Student: The target is a bacterial ABC transporter related protein.

Target sequence: MPRYMLEVDAIAKVFPVPRKSRPNDPASADPRHRGGAFHAVGELSFAAPAGAIVGLLGDNGAGKTTLLRMLSTALTPTRGSARIDGLDVVRDARAVRKRIGFLSGSTGIYGRLTPREMVSYYGALHGMDASAVRARVAALFAALDIESYADRRNDSLSTGMKQKVSIARTLVHDPAVVIFDEPTTGLDVSAAETVVEILARCRDEGKTVLFSTHHMHEVERLCDHVVVLSRGALRFEGSCQELRARTGEDALDRAFLQVIDRERAPAGARDGDRADDQLGDQERA

Starting minibinder: MSKEDRDFAERLLESVQKYADKYNVSVDEISNKYFEVANEADDDEPLAIQAKEAIKKVLKEYDEAQ

Predicted structure:
Amino acid sequence: MPRYMLEVDAIAKVFPVPRKSRPNDPASADPRHRGGAFHAVGELSFAAPAGAIVGLLGDNGAGKTTLLRMLSTALTPTRGSARIDGLDVVRDARAVRKRIGFLSGSTGIYGRLTPREMVSYYGALHGMDASAVRARVAALFAALDIESYADRRNDSLSTGMKQKVSIARTLVHDPAVVIFDEPTTGLDVSAAETVVEILARCRDEGKTVLFSTHHMHEVERLCDHVVVLSRGALRFEGSCQELRARTGEDALDRAFLQVIDRERAPAGARDGDRADDQLGDQERA
Amino acid sequence: MSKEDRDFAERLLESVQKYADKYNVSVDEISNKYFEVANEADDDEPLAIQAKEAIKKVLKEYDEAQ
């Protein structure tokens, strides 16, 4: 049995870019544009044990969605590898998909169906028989407090109710690993809080949770492990406490900003990487 | 659930499973792309026609990516 539920080893993604670029395009100013290609995710590595909540923290455009799509088998890495429950996301993609649930901004809810019909539909898609689907849906709807509107049309639901249905759909096949791409974005404070509680419940049930966010409150509250991503590169990996200690910043948002400030040094620069790491280690040891 | 909604769900299930297998992609991904198309349809199309058109568009995308 693998020691880590999630293992990411030098994973990278490069996209071809059309020759014609618009003047002053922010993407063309990004140093990841090289040789007619966009290096969305540079080689990065991290790991998480089973039952951890891992927060992937970074600004928009940092490569978070691209990374999560590679880990969810939705996008093939250009280089490197990743394993979920010991299964390679490329070679073992079919088996990985049985182990994961992936919620993204493109997760659709069909307005003409009810929550019960839609979540049951996804259970069947994942090969569950009818009795297993019924039992699982009943348990999920009780846990997520969906039952009172389970038989109303999805198009009659609030945004927060729709998000709970999307989460139930993501969980119906009982994945060991759940991957959430900015699950609170666009929600009001009350609905976002409900989603945060659901993520904590997934962890309490023994699931490994990976979610992306740019909200420091969610990271402080939920995450056992933080991965900071900036311009496609991993800038930090560790606990919130370690992030504050490494930067000397009590406020997590300032600690985050200080960590991504180091990317201003040229990527892979020998002096920048070696000098910062050696000085930091010596001073703190 | 209406009879039309049940018939729609059954046809969608069969198509999505078939093509997820064919293209080695998640059933969620194909179904999500279908719902994205179906929810953007803002007309009185019968559900059966809407399902066929949405699946056709999704399959064209995968065929072109090969």

Every structure and binding outcome here is computed, not measured.

The first candidate combines Asn24Val and Val25Tyr in a binder loop. Asn24 hydrogen-bonds to the target's Arg94 and Arg97, while Val25 only grazes Arg97. What happens?

Tutor: Predicted binding is far worse, so the start remains the incumbent. No reliable bound arrangement emerges. Losing the asparagine's hydrogen bonds may matter, but either replacement could be responsible.

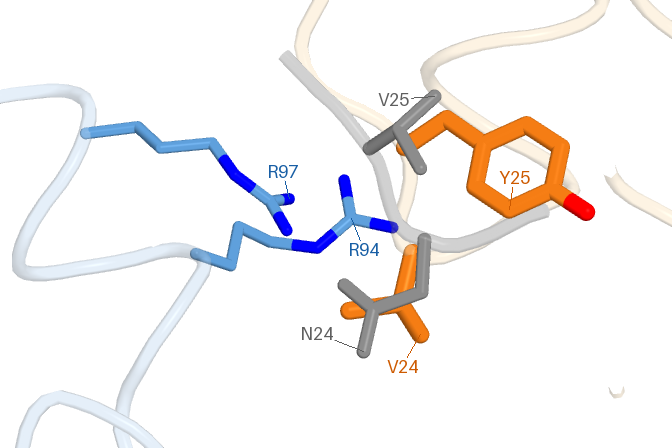
Asn24Val and Val25Tyr beside target Arg94 and Arg97, with old side chains gray, new ones orange and target residues blue. Each close-up shows one of several predicted models, with close polar atoms joined by dashes; only those that persist from model to model count as bonds in the text.

Student: What about Asp28Ala in helix 2? The aspartate rests against target Tyr122 and hydrogen-bonds to His126.

Tutor: It is predicted to bind about as well, and the incumbent stays. Alanine keeps the Tyr122 contact without the hydrogen bond, suggesting that bond contributes little.

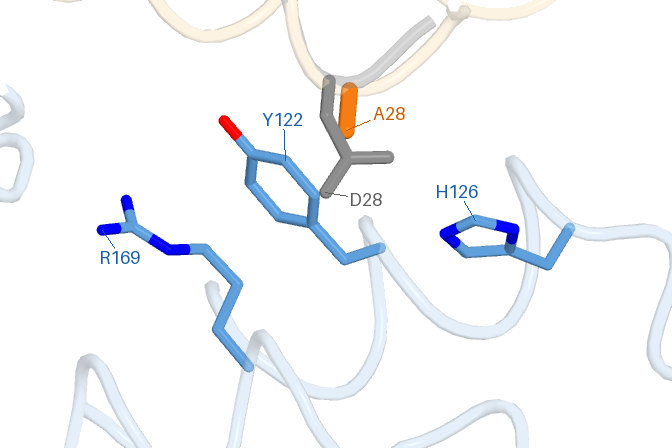
Asp28Ala with target Tyr122, His126 and Arg169.

Student: And Asp28Glu, lengthening that same acid beside target Tyr122 and His126?

Tutor: The prediction hardly moves, so Asp28 remains. Glutamate preserves the packing and the hydrogen bond, apparently gaining nothing from its reach.

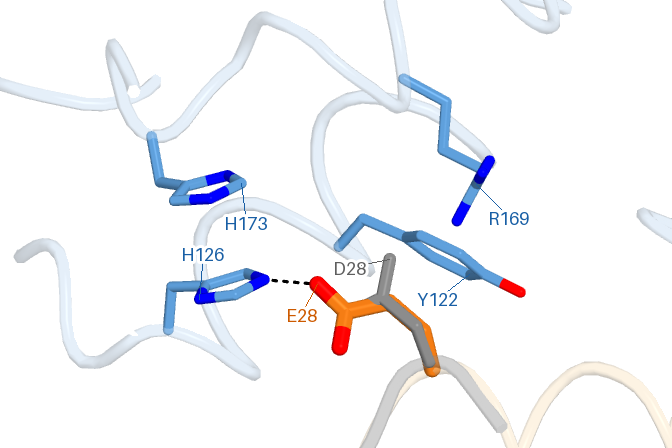
Asp28Glu with target Tyr122, His126, Arg169 and His173.

Student: In helix 3, Leu47 lies against the target's Tyr110 and Arg112. How does Leu47Ser fare?

Tutor: Modelled binding is about the same, and leucine stays. Serine hydrogen-bonds to Arg112, perhaps offsetting the lost packing.

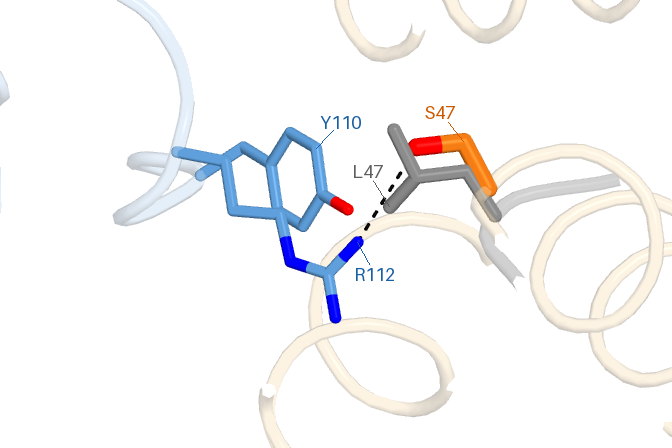
Leu47Ser beside target Tyr110 and Arg112.

Student: Suppose that leucine, touching target Tyr110 and Arg112, becomes an acid through Leu47Asp?

Tutor: This too is predicted to match the incumbent, which stands. Aspartate scarcely reaches either residue, although binder Asp43 gains a salt bridge to Arg112. The leucine's packing seems dispensable.

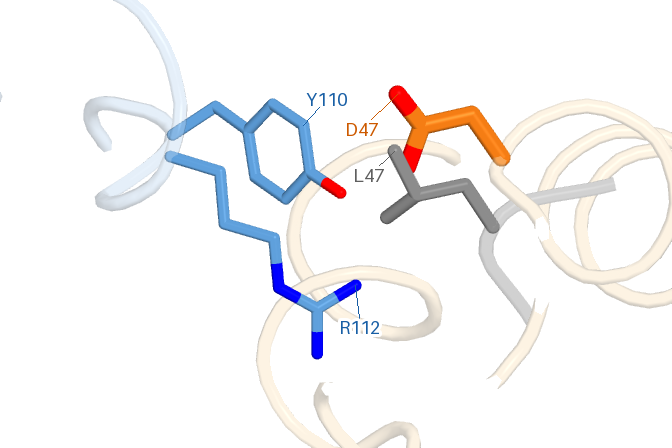
Leu47Asp beside target Tyr110 and Arg112.

Student: Ala9, in helix 1, only brushes target Tyr121. What does Ala9Leu do?

Tutor: This candidate is predicted to bind far better and becomes the incumbent. Leu9 packs against target Leu113, as binder Phe35 now does too. The larger nonpolar side chain probably fills space that alanine leaves empty.

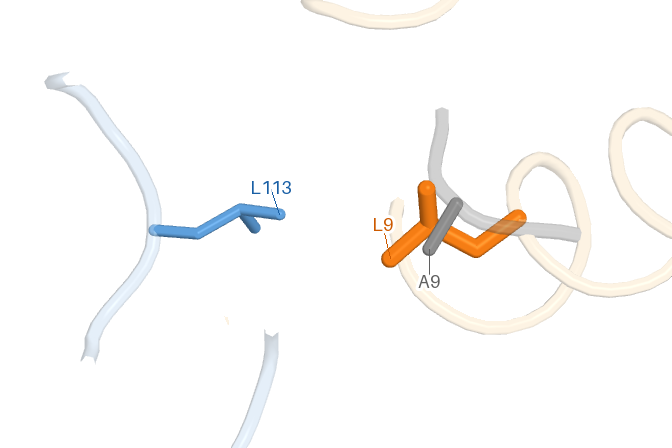
Ala9Leu beside target Leu113.

Student: Next come Leu13Lys and Val16Ala together, in helix 1. Leu13 touches target Ala124 and Leu125, and Val16 touches Leu125.

Tutor: Computed binding is far better, so both join Leu9 in the incumbent. Lys13 lies against target Tyr121, Ala124 and Leu125, with a backbone hydrogen bond to Tyr121, while Ala16 makes little contact. Lysine's long hydrocarbon stem may cover this patch while alanine relieves crowding, but their contributions cannot be separated here.

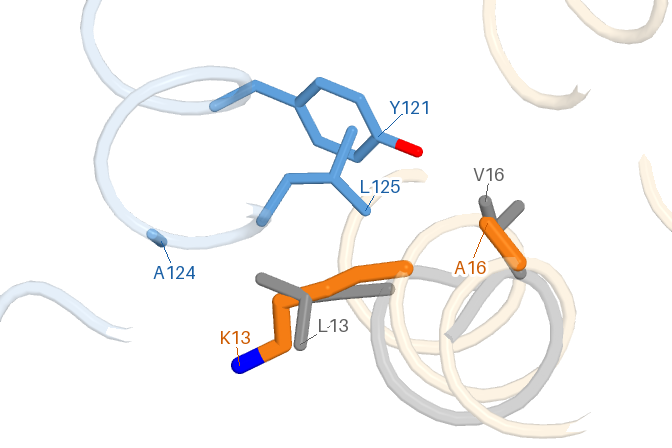
Leu13Lys and Val16Ala with target Tyr121, Ala124 and Leu125.

Student: With that lysine spanning target Tyr121, Ala124 and Leu125, what follows from Lys13Thr?

Tutor: Worse binding is predicted, and Lys13 is kept. Threonine reaches only Leu125, so a short, branched side chain probably covers too little of the patch.

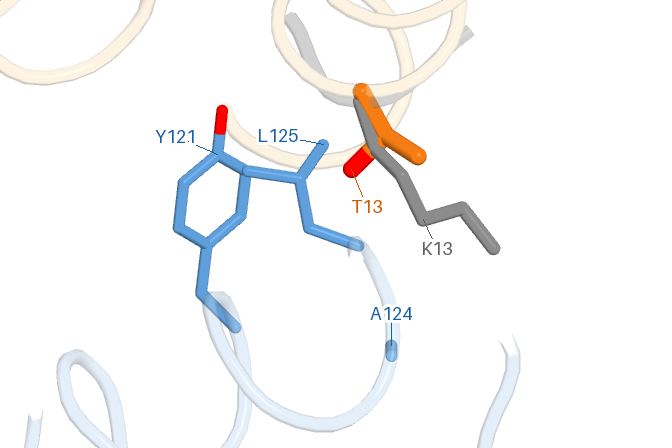
Lys13Thr with target Tyr121, Ala124 and Leu125.

Student: Asp28 now leans on target Tyr122 and His126, hydrogen-bonding to the histidine. How about Asp28Ile?

Tutor: There is no appreciable predicted change, so aspartate stays. Isoleucine gives up the hydrogen bond and contacts Tyr122, Leu125 and His126. Taken with alanine and glutamate, this suggests a permissive position.

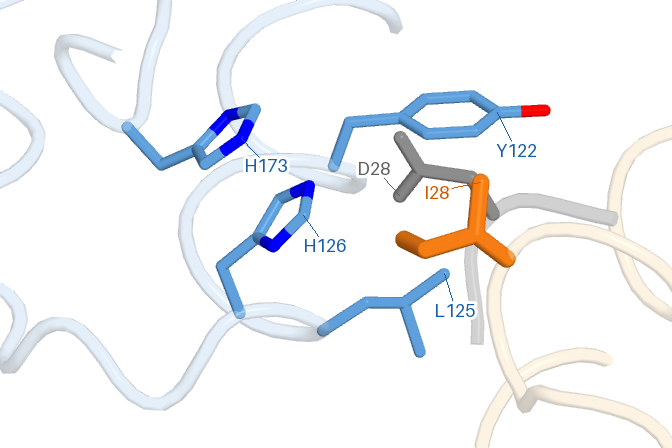
Asp28Ile with target Tyr122, Leu125, His126 and His173.

Student: What of Leu12Phe with Leu47Phe? Leu12, in helix 1, meets target Tyr121, while Leu47 now only skims Tyr110 and Arg112.

Tutor: The pair is expected to bind much like the incumbent and is not adopted. Phe12 sits against Tyr121 and Phe47 against Tyr110, but binder Phe8 loses its Tyr110 contact. The added rings may merely redistribute the packing.

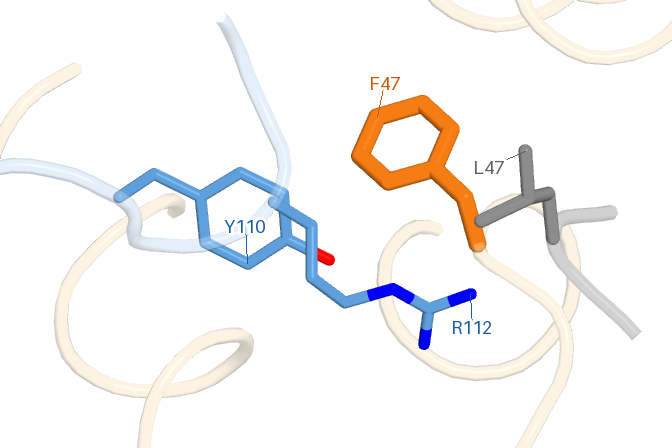
Leu47Phe beside target Tyr110 and Arg112.

Student: Another candidate pairs Leu9Val with Asn24Trp. Leu9 contacts target Leu113 and Tyr121, and Asn24 hydrogen-bonds to Arg97 through both side chain and backbone.

Tutor: It is predicted to bind worse, so neither is carried forward. Val9 keeps the same partners. Trp24 touches target Ala93 and retains the backbone bond, but the side-chain bond to Arg97 disappears. That loss could explain the result, as could valine's smaller bulk.

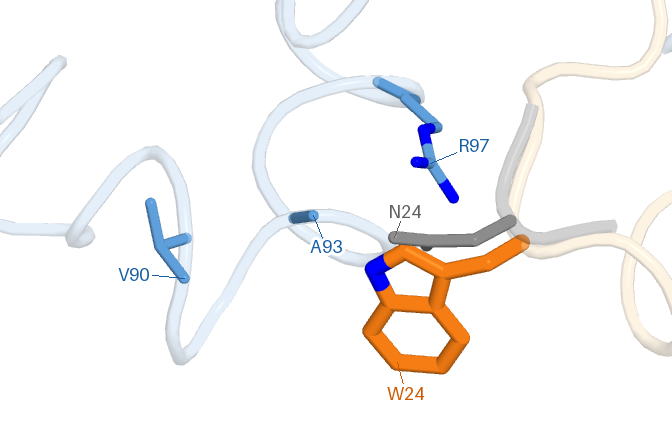
Asn24Trp with target Val90, Ala93 and Arg97.

Student: In helix 2, Asn32 hydrogen-bonds to target Tyr122. What does Asn32Gln bring?

Tutor: Predicted binding stays about level, and asparagine remains. The longer amide bonds to the backbone of target Gly108 instead, plausibly an even trade.

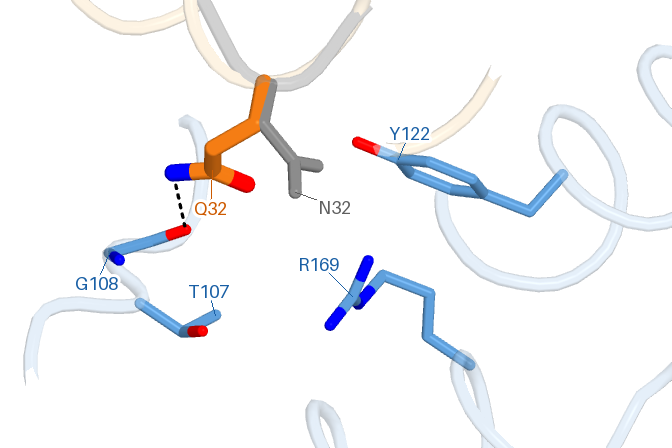
Asn32Gln with target Thr107, Gly108, Tyr122 and Arg169.

Student: Ala16 has only glancing contact with the target's Tyr121 and Leu125. How does Ala16Trp turn out?

Tutor: Far worse in predicted binding, so alanine stays. Tryptophan packs against both residues and hydrogen-bonds to Tyr121, which alone would not explain the drop. However, binder Phe8 leaves target Tyr110 and binder Met1 changes partners, suggesting that the bulky ring displaces helix 1.

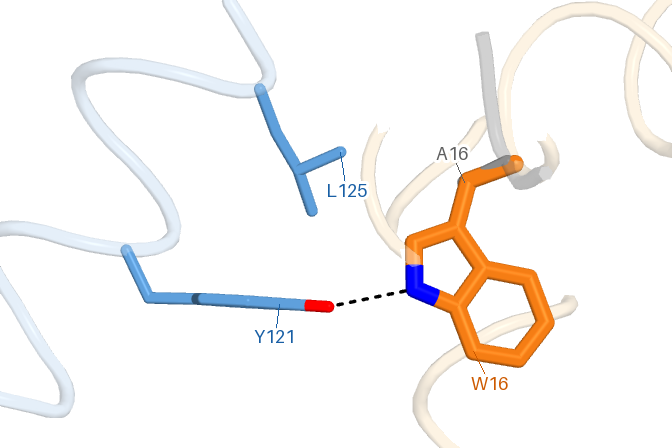
Ala16Trp beside target Tyr121 and Leu125.

Student: Ser31, in helix 2, sits against target Tyr121 and Tyr122 and hydrogen-bonds to Tyr121. What about Ser31Phe?

Tutor: The incumbent holds, as this candidate is predicted to bind far worse. Phenylalanine touches both tyrosines and Leu125 but lacks the hydroxyl for that bond. Binder Leu12 also loses target Tyr121, and binder Lys13 loses Ala124. The ring probably pries apart a snug region.

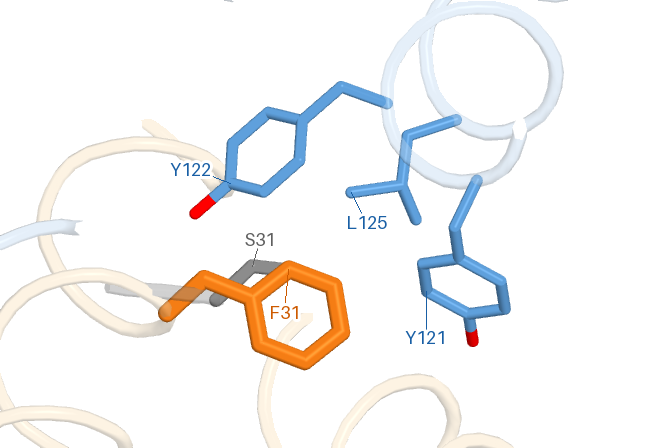
Ser31Phe with target Tyr121, Tyr122 and Leu125.

Student: Consider Met1Trp with Asp21Lys. The binder's terminal Met1 touches target Glu117, and Asp21, in helix 1, packs against target Arg94 and forms a salt bridge with it.

Tutor: Computed binding is essentially unchanged, and neither is kept. Trp1 contacts target Glu117 and Ser120, while Lys21 has a backbone hydrogen bond to Arg94. The salt bridge may be unnecessary, unless tryptophan compensates for its loss.

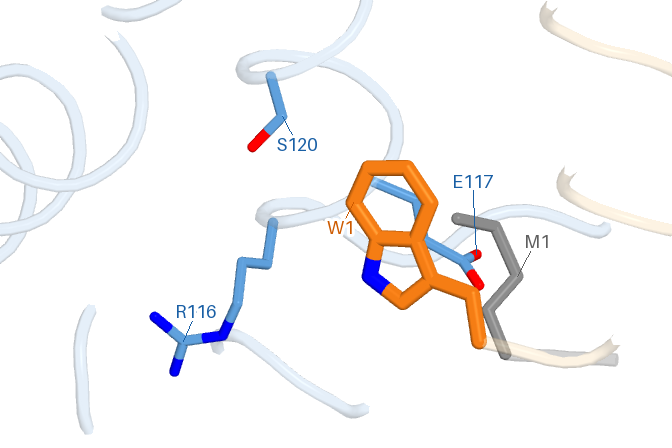
Met1Trp with target Arg116, Glu117 and Ser120.

Student: Asp5, in helix 1, lies near the target's Glu117, another acid. What happens with Asp5Thr?

Tutor: Better binding is predicted, making this the incumbent. Threonine hardly contacts target Leu113 or Glu117, so relief of charge repulsion is the likely benefit. Elsewhere, binder Asp43 gains a salt bridge to target Arg153 but also approaches the negative Asp155, and binder Glu45 gains a backbone hydrogen bond to target Arg112.

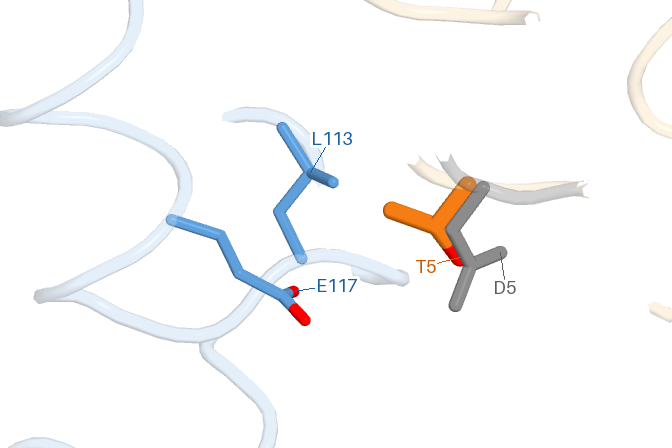
Asp5Thr beside target Leu113 and Glu117.

Student: Which design ranks highest overall?

Tutor: The one carrying Asp5Thr, Ala9Leu, Leu13Lys and Val16Ala. It is predicted to bind far better than the start, with a confidently modelled interface.

Final sequence: MSKETRDFLERLKESAQKYADKYNVSVDEISNKYFEVANEADDDEPLAIQAKEAIKKVLKEYDEAQ

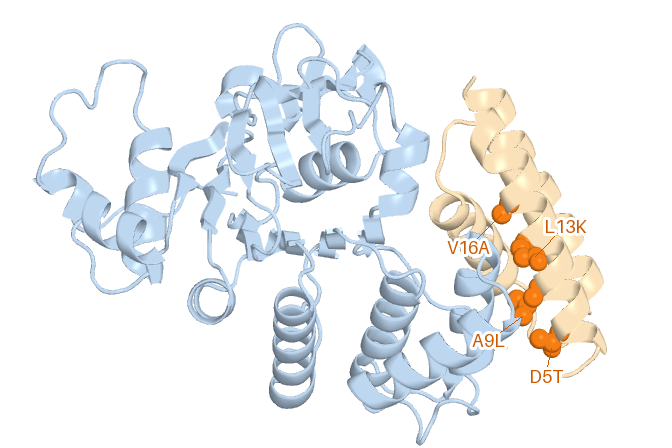
The whole final complex, with the target pale blue, the binder pale orange and side chains that differ from the start as orange spheres.

Student: So what does this target want from a binder?

Tutor: The predictions favor close packing over the target's Leu113, Tyr121, Ala124 and Leu125. On the binder, that means leucine at 9, a long side chain such as lysine at 13 paired with a small one at 16, and a small polar serine at 31. They also favor a neutral residue at 5 and probably asparagine at 24, facing target Arg97, although that position never changes alone.

In the model, binder Phe35 spans target Tyr110, Leu113, Met118, Tyr121 and Tyr122, and binder Asn39 bonds to the target backbone at Ile109 and Gly111. Both look central, but no candidate tests them. Binder positions 28, 32 and 47 tolerate the replacements tried.

The predictions argue against an acid near target Glu117, shortening binder Lys13 to threonine, and large aromatic rings at binder positions 16 or 31, even when those rings add contacts of their own.